Nanobody variants against a leucine-rich repeat protein from Eubacterium callanderi

The target is a leucine-rich repeat domain-containing protein from Eubacterium callanderi, possibly just one domain of it.

Target sequence: MLKYIYLPSKIKTIAENAFYFSGVAELKLPESLEIIGDSAFYVCKNLEYVEIPKNVKSIGSHAFKSCSRLKTLVIKNDPEYIGDHIVSENTLIRCYKGSVVDQYCQKSNLNMEYL

Starting nanobody, numbered sequentially like the target: QVQLVESGGGLVQAGDSLRLSCAASGRIFSFTAFGWFRQALGKEREFVAVIKWGDGSTYYTDSVKGRFTISRDNAKNTVYLQMNSLKPEDTAVYYCARVVLLGGSTFDPDNARYYWGQGTQVTVSS

Folding the sequences together gives this model.
Amino acid sequence: MLKYIYLPSKIKTIAENAFYFSGVAELKLPESLEIIGDSAFYVCKNLEYVEIPKNVKSIGSHAFKSCSRLKTLVIKNDPEYIGDHIVSENTLIRCYKGSVVDQYCQKSNLNMEYL
Amino acid sequence: QVQLVESGGGLVQAGDSLRLSCAASGRIFSFTAFGWFRQALGKEREFVAVIKWGDGSTYYTDSVKGRFTISRDNAKNTVYLQMNSLKPEDTAVYYCARVVLLGGSTFDPDNARYYWGQGTQVTVSS
Repeated sequence: MLKYIYLPSKIKTIAENAFYFSGVAELKLPESLEIIGDSAFYVCKNLEYVEIPKNVKSIGSHAFKSCSRLKTLVIKNDPEYIGDHIVSENTLIRCYKGSVVDQYCQKSNLNMEYL
Repeated sequence: QVQLVESGGGLVQAGDSLRLSCAASGRIFSFTAFGWFRQALGKEREFVAVIKWGDGSTYYTDSVKGRFTISRDNAKNTVYLQMNSLKPEDTAVYYCARVVLLGGSTFDPDNARYYWGQGTQVTVSS
């Protein structure tokens, strides 16, 4: 089981399915990251907490879906694209009131809390 | 942050054509979409057309189908609205928008976030 993933500090894209069904538990996304592909962390059952870096412009469909231990996903920025079902219903999204992410959470009836 | 600069509005006669332009500053990603909306005096702002930057796919409101064409020029970072066979009912302020798609790739005017340009007046006299 891969517990740690070290991503290069200059990476811009995490490809579609890149960590699909991985054992990753401790994940720090680099500040350079712009794109999280469709299903990039789909079924990462050991993830508990993720913070989206400020430069991320696209969060793909199902990016963190079926992450059964994912308690909290923090999104402080306004992406330019948010796909379908980026989390499962057990995940709390933390975002700013009035943000793009706030609108996404309201429309999708997701668990959310304001920062 | 992408900024939008609109141009091309004016006063024309029914049956005339106009071309609106919307120059976008900043970096544009393939997943970005742009659209045109319009607002007639005393009415709510309504959707006209949208184009996805990456694949060029388009969607139009029914009242403009066959008369209006949205397009883009990747090299100039510019979105156009070609308006043919104009009618007095097309009189409105036309707004360019950067469209943030929420919930995947299918466009739904009620499930998106919009960042608006300043608007350009189109007046069609009979």

All structures and binding outcomes here are computed predictions, not assay results.

Variant 1 is G103S/P109E, both in the nanobody's CDR3. Gly103 makes a backbone-to-backbone hydrogen bond with target Ile82, while Pro109 has no consistent contact. Under this variant, interaction with the target is predicted to be strongly disfavoured. No reliable bound arrangement emerges, so the starting design remains the current lead. Serine may crowd the backbone pairing, or losing proline may loosen the loop, but the pair cannot tell us which.

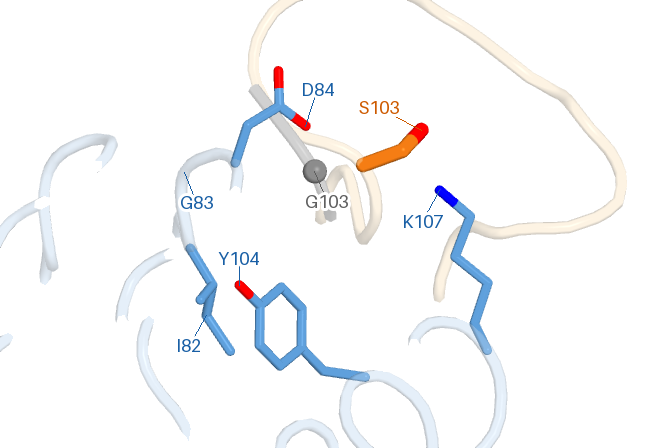
G103S with the old side chain in gray, the new one in orange, and target Ile82, Gly83, Asp84, Tyr104 and Lys107 in blue. The close-ups each come from a single predicted structure, whose polar contacts are dashed; the text follows the consensus of the predictions, so the two can differ.

Variant 2 is G103I alone, replacing that same glycine bonded to target Ile82. Looking at G103I, the predicted binding verdict is very unfavorable. Again the nanobody has no convincing placement, and the change is dropped. Glycine can approach closely and adopt backbone angles that other residues find costly, and this position probably needs one or both abilities.

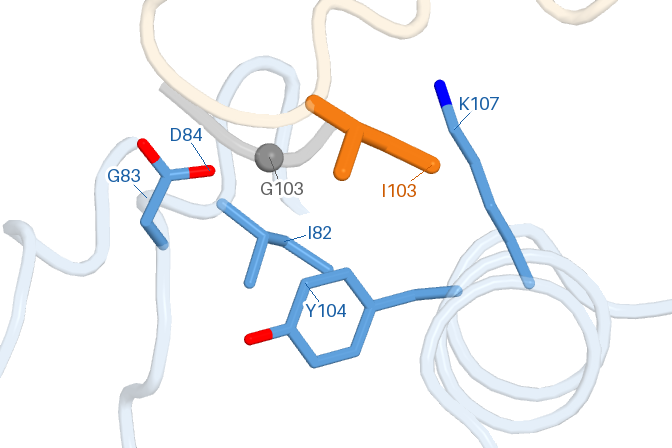
G103I near target Ile82, Gly83 and Asp84.

Variant 3 is F29W/V100A. Phe29 in CDR1 rests against target Lys57, and the nanobody's Val100 in CDR3 lies against target Glu80. Checked in silico, the pair looks like a binder upgrade, and it becomes the current lead. Trp29 reaches Glu34 as well as Lys57, while Ala100 still touches Glu80. Elsewhere, nanobody Arg98 gains a salt bridge to Glu80, Leu101 gains a backbone bond to it, and Leu102 meets the target's own Val100. Nanobody Arg27 also loses a like-charge approach to target Lys12. The broader ring may cover more surface and the smaller alanine may let CDR3 settle, but neither change can be credited separately.

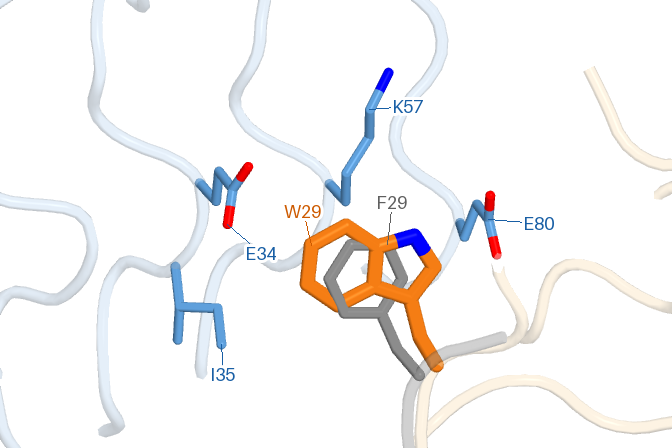
F29W with target Glu34, Ile35, Lys57 and Glu80.

Variant 4 is R27K/G104F. Arg27 in CDR1 forms a salt bridge with target Glu34, and Gly104 in CDR3 only grazes target Tyr81 and Asp84. With these changes, interaction is expected to be heavily disfavoured, so neither is kept. Lys27 holds no lasting contact despite retaining the positive charge, and Phe104 makes a backbone hydrogen bond to Asp84. The lost salt bridge and the added bulk in the loop are both plausible culprits.

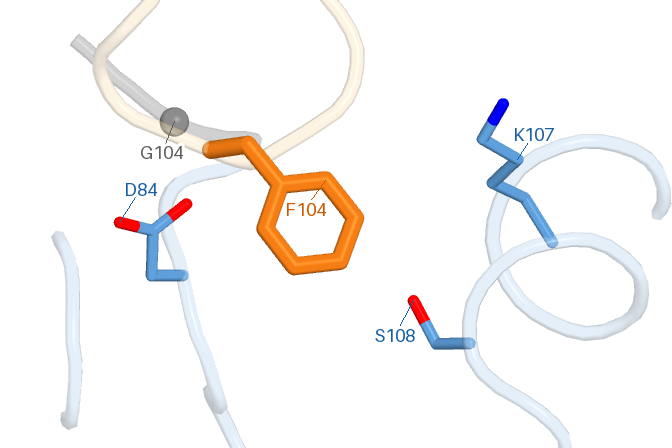
G104F with target Asp84, Lys107 and Ser108.

Variant 5 is W29P/L102F. Trp29 covers target Glu34 and Lys57, while Leu102 in CDR3 nestles against target Ile82, Val100 and Gln103. The computed binding verdict is sharply unfavorable. There is no dependable model of the complex, and the current lead stands. Proline removes a large ring and constrains the CDR1 backbone, while phenylalanine may fit poorly in leucine's space. Either could be responsible.

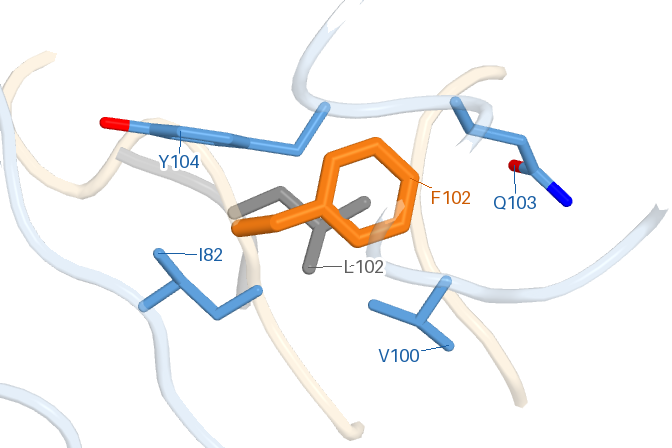
L102F among target Ile82, Val100, Gln103 and Tyr104.

Variant 6 is G104F by itself, at the glycine that brushes target Tyr81 and Asp84. In silico, this looks like a major binder downgrade, and it is discarded. Phe104 again makes a backbone bond to Asp84, so the contacts do not explain the loss. My guess is that the loop needs glycine's flexibility or small size. This change could account for variant 4 on its own, leaving the effect of R27K unresolved.

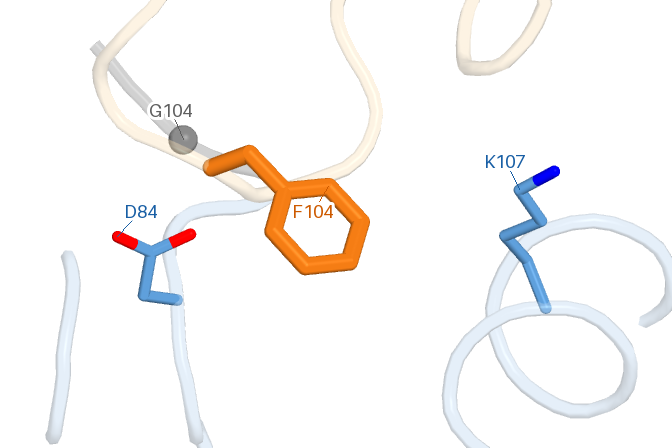
G104F beside target Asp84 and Lys107.

Variant 7 is T32K. Thr32 in CDR1 hydrogen-bonds to target Glu80. Under T32K, interaction is predicted to be strongly disfavoured. The nanobody finds no trustworthy position on the target, so threonine stays. Lysine beside glutamate sounds attractive, but it is probably too long for a spot served by a short hydroxyl side chain, and nanobody Arg98 already supplies a positive partner.

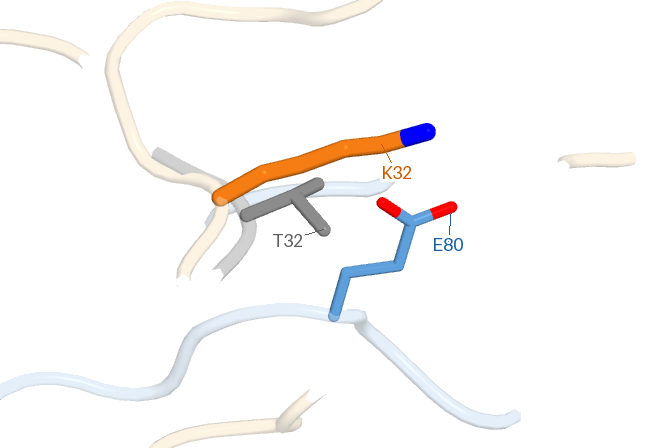
T32K next to target Glu80.

Variant 8 is A100F, at the CDR3 alanine touching target Glu80. Looking at A100F, the modelled binding verdict is favorable, and this becomes the current lead. Phe100 spreads across target Pro79, Glu80 and Val100, and nanobody Trp29 picks up target Ile35. The ring likely buries nonpolar surface on the proline and valine that alanine cannot reach. This also shows that the gain in variant 3 does not mean position 100 has to be small.

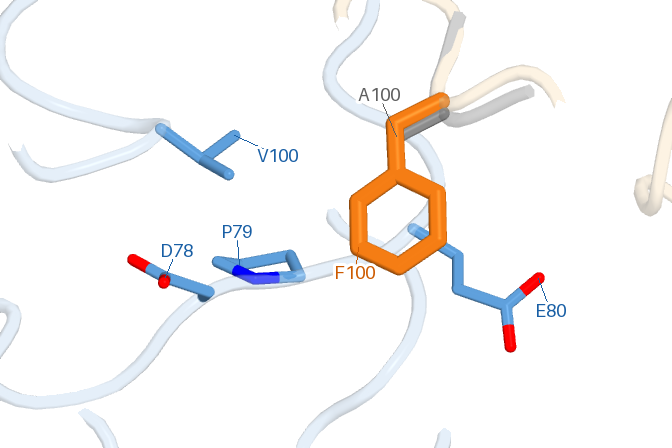
A100F with target Asp78, Pro79, Glu80 and Val100.

Variant 9 is G104V. In the current lead, Gly104 makes a backbone-to-backbone hydrogen bond with target Ile82. Checked computationally, G104V looks like a binder downgrade and is set aside. Val104 leans on Tyr81 instead of making that bond, and nanobody Leu102 loses contact with target Tyr104. The drop is milder than with phenylalanine, though that was tested on an earlier lead. Both results suggest that a side chain here disturbs how the loop lies.

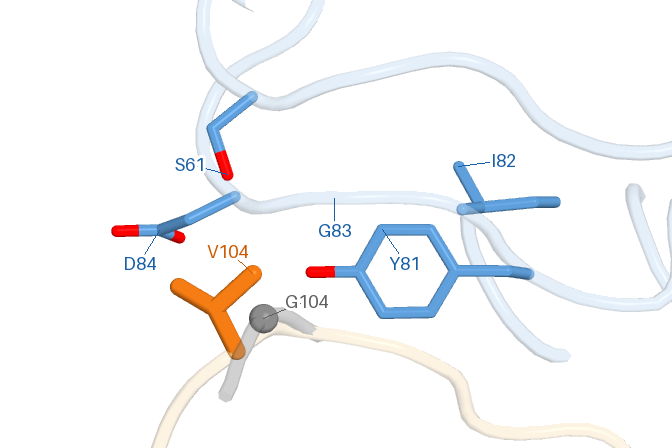
G104V near target Tyr81, Ile82, Gly83 and Asp84.

Variant 10 is F31H. Phe31 in CDR1 sits among target Ile35, Lys57, Ser58, Glu80 and Tyr81. With histidine there, interaction is expected to be greatly disfavoured. No credible complex is predicted, and Phe31 stays. Histidine keeps a flat ring, but a smaller and more polar one, probably ill suited to a site formed by isoleucine, tyrosine and the carbon stretches of charged side chains.

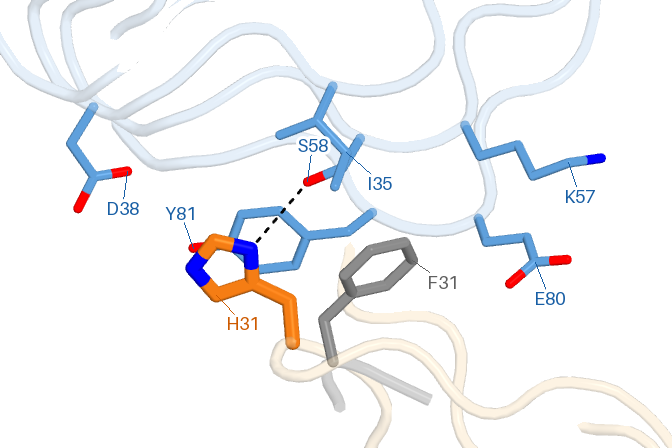
F31H among target Ile35, Lys57, Ser58, Glu80 and Tyr81.

Variant 11 is L101Y. Leu101 in CDR3 pairs its backbone with those of target Glu80 and Ile82 and lays its side chain on Tyr81. The predicted binding verdict is very unfavorable, so the current lead is unchanged. Tyr101 keeps the Glu80 bond and the Tyr81 contact but loses the Ile82 bond. The disruption spreads: nanobody Trp29 leaves Ile35, Leu102 leaves Ile82, Ala112 loses its backbone bond to target Gln103, and Arg27 again approaches the like-charged Lys12. The larger ring seems to shift the whole nanobody out of position.

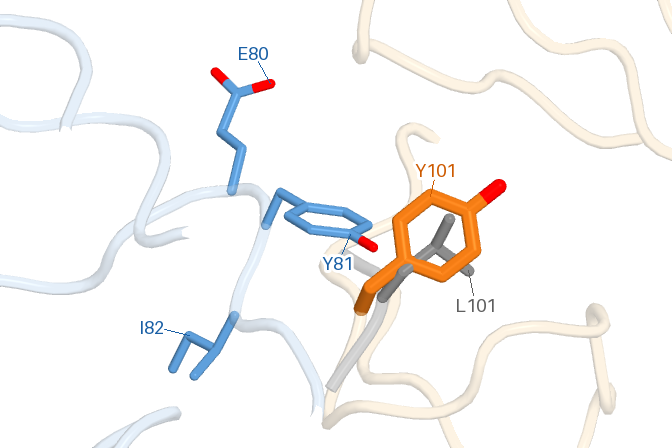
L101Y alongside target Glu80, Tyr81 and Ile82.

Variant 12 is F31L, returning to the phenylalanine surrounded by target Ile35, Lys57, Ser58, Glu80 and Tyr81. Run in silico, F31L looks like a severe binder downgrade. It gives no reliable binding geometry and is not carried forward. Leucine is nonpolar without a ring, and histidine has a ring but is polar, so the site appears to want both features together.

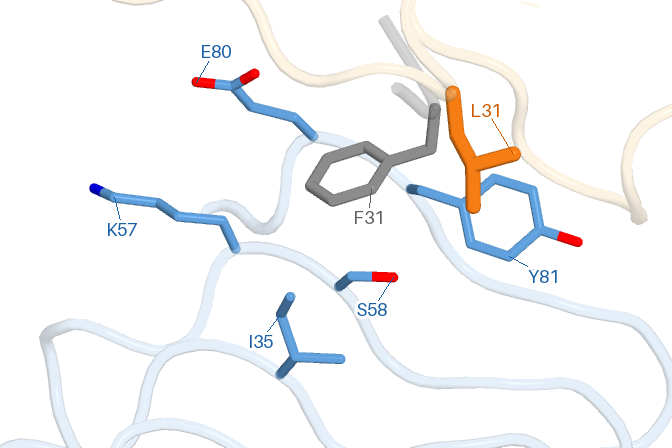
F31L with target Ile35, Lys57, Ser58, Glu80 and Tyr81.

Variant 13 is L102D. Leu102 now contacts target Ile82, Val100, Gln103 and Tyr104. Under L102D, the modelled interaction is heavily disfavoured. The bound arrangement becomes uncertain, and leucine stays. Aspartate would put a charge into a largely hydrophobic patch, likely paying to shed its water with little in return.

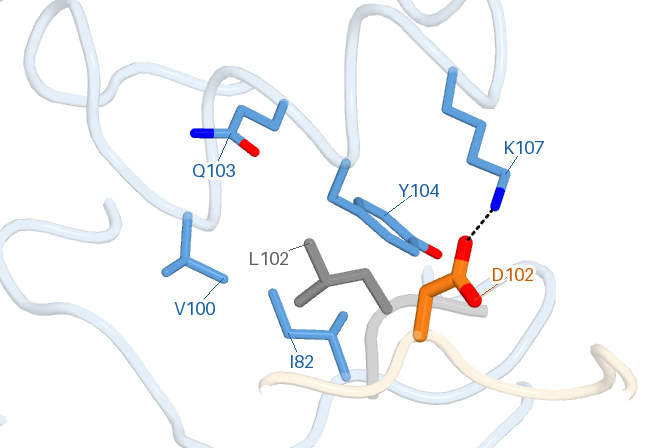
L102D near target Ile82, Val100, Gln103 and Tyr104.

Variant 14 is L102T, replacing the same leucine against target Ile82, Val100, Gln103 and Tyr104. Looking at L102T, the computed binding verdict is strongly unfavorable, and the change is dropped. Thr102 reaches only Val100 and Tyr104. Nanobody Ala112 and Arg113 both lose their hydrogen bonds to Gln103, and a new salt bridge from Arg113 to target Asp78 does not compensate. Even without a charge, a shorter, more polar side chain seems unable to fill this patch.

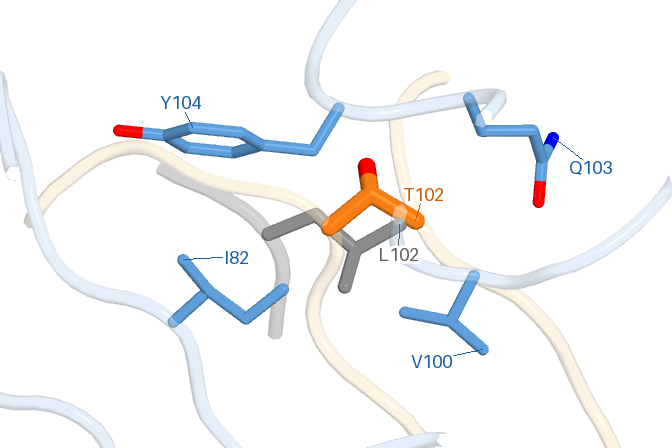
L102T with target Ile82, Val100, Gln103 and Tyr104.

Variant 15 is T32S, at the CDR1 threonine hydrogen-bonded to target Glu80. Checked in silico, T32S looks like a binder upgrade and becomes the current lead. Ser32 makes the same bond, so the contacts offer no explanation for the gain. Removing a methyl group may relieve crowding, which would fit the poor result with the much longer lysine.

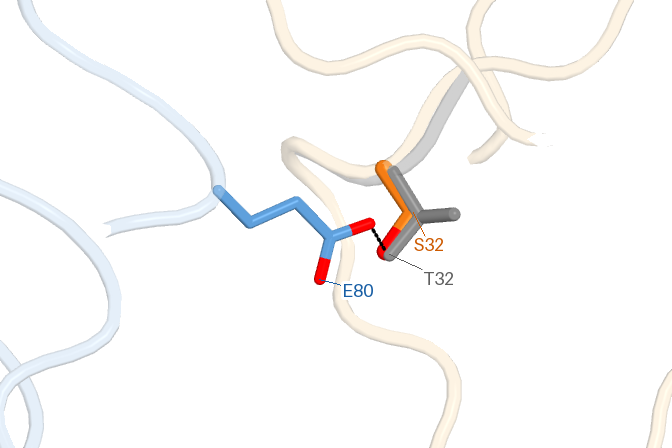
T32S beside target Glu80.

Variant 16 is F31K, at the ring lodged among target Ile35, Lys57, Ser58, Glu80 and Tyr81. Under F31K, interaction is predicted to be strongly disfavoured, so Phe31 is retained. Lys31 forms a salt bridge with target Asp38, but of the original partners it keeps only Tyr81. Nanobody Trp29 also loses Glu34, and Ser32 loses its bond to Glu80. As with histidine and leucine, the likely problem is the missing nonpolar ring, which seems to seat the rest of CDR1.

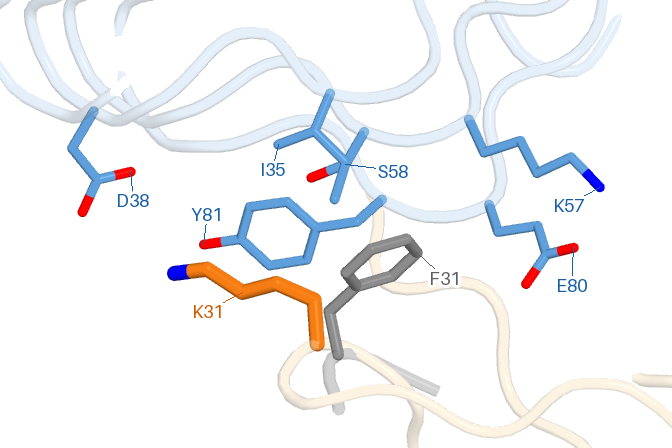
F31K with target Ile35, Asp38, Lys57, Glu80 and Tyr81.

The best design overall is variant 15, carrying F29W/T32S/V100F relative to the start. It is predicted to bind far better than the starting nanobody, with a confidently modelled interface.

Final sequence: QVQLVESGGGLVQAGDSLRLSCAASGRIWSFSAFGWFRQALGKEREFVAVIKWGDGSTYYTDSVKGRFTISRDNAKNTVYLQMNSLKPEDTAVYYCARVFLLGGSTFDPDNARYYWGQGTQVTVSS

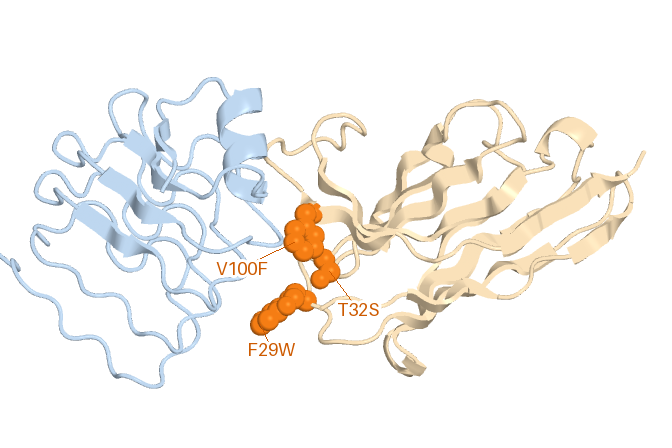
The whole final complex, with the target in pale blue, the nanobody in pale orange, and side chains that differ from the start as orange spheres.

The predictions favor a binder built around the target's Glu80 to Ile82 stretch. In CDR3, Leu101 and Gly103 pair with that backbone, and Gly104 bonds to nearby Asp84 in the final model. Positions 103 and 104 do best as glycine, and 101 prefers leucine to tyrosine. Position 100 benefits from an aromatic ring over target Pro79 and Val100, while 102 wants leucine's hydrophobic bulk against target Ile82, Val100 and Gln103.

In CDR1, the models favor phenylalanine at 31 and a small hydroxyl at 32, which shares target Glu80 with nanobody Arg98. Trp29 covers target Glu34, Ile35 and Lys57, though its benefit is never isolated. Arg27 pairs with Glu34, and nanobody Asn111, Ala112 and Arg113 add contacts along the target helix from Val100 to Lys107, but none of these is tested alone.

On these predictions, avoid adding side chains at the two glycines, putting polar residues at 31 or 102, or placing a long side chain at 32. Above all, avoid trading close packing for charge, since the new salt bridges in F31K and L102T both come with large predicted losses.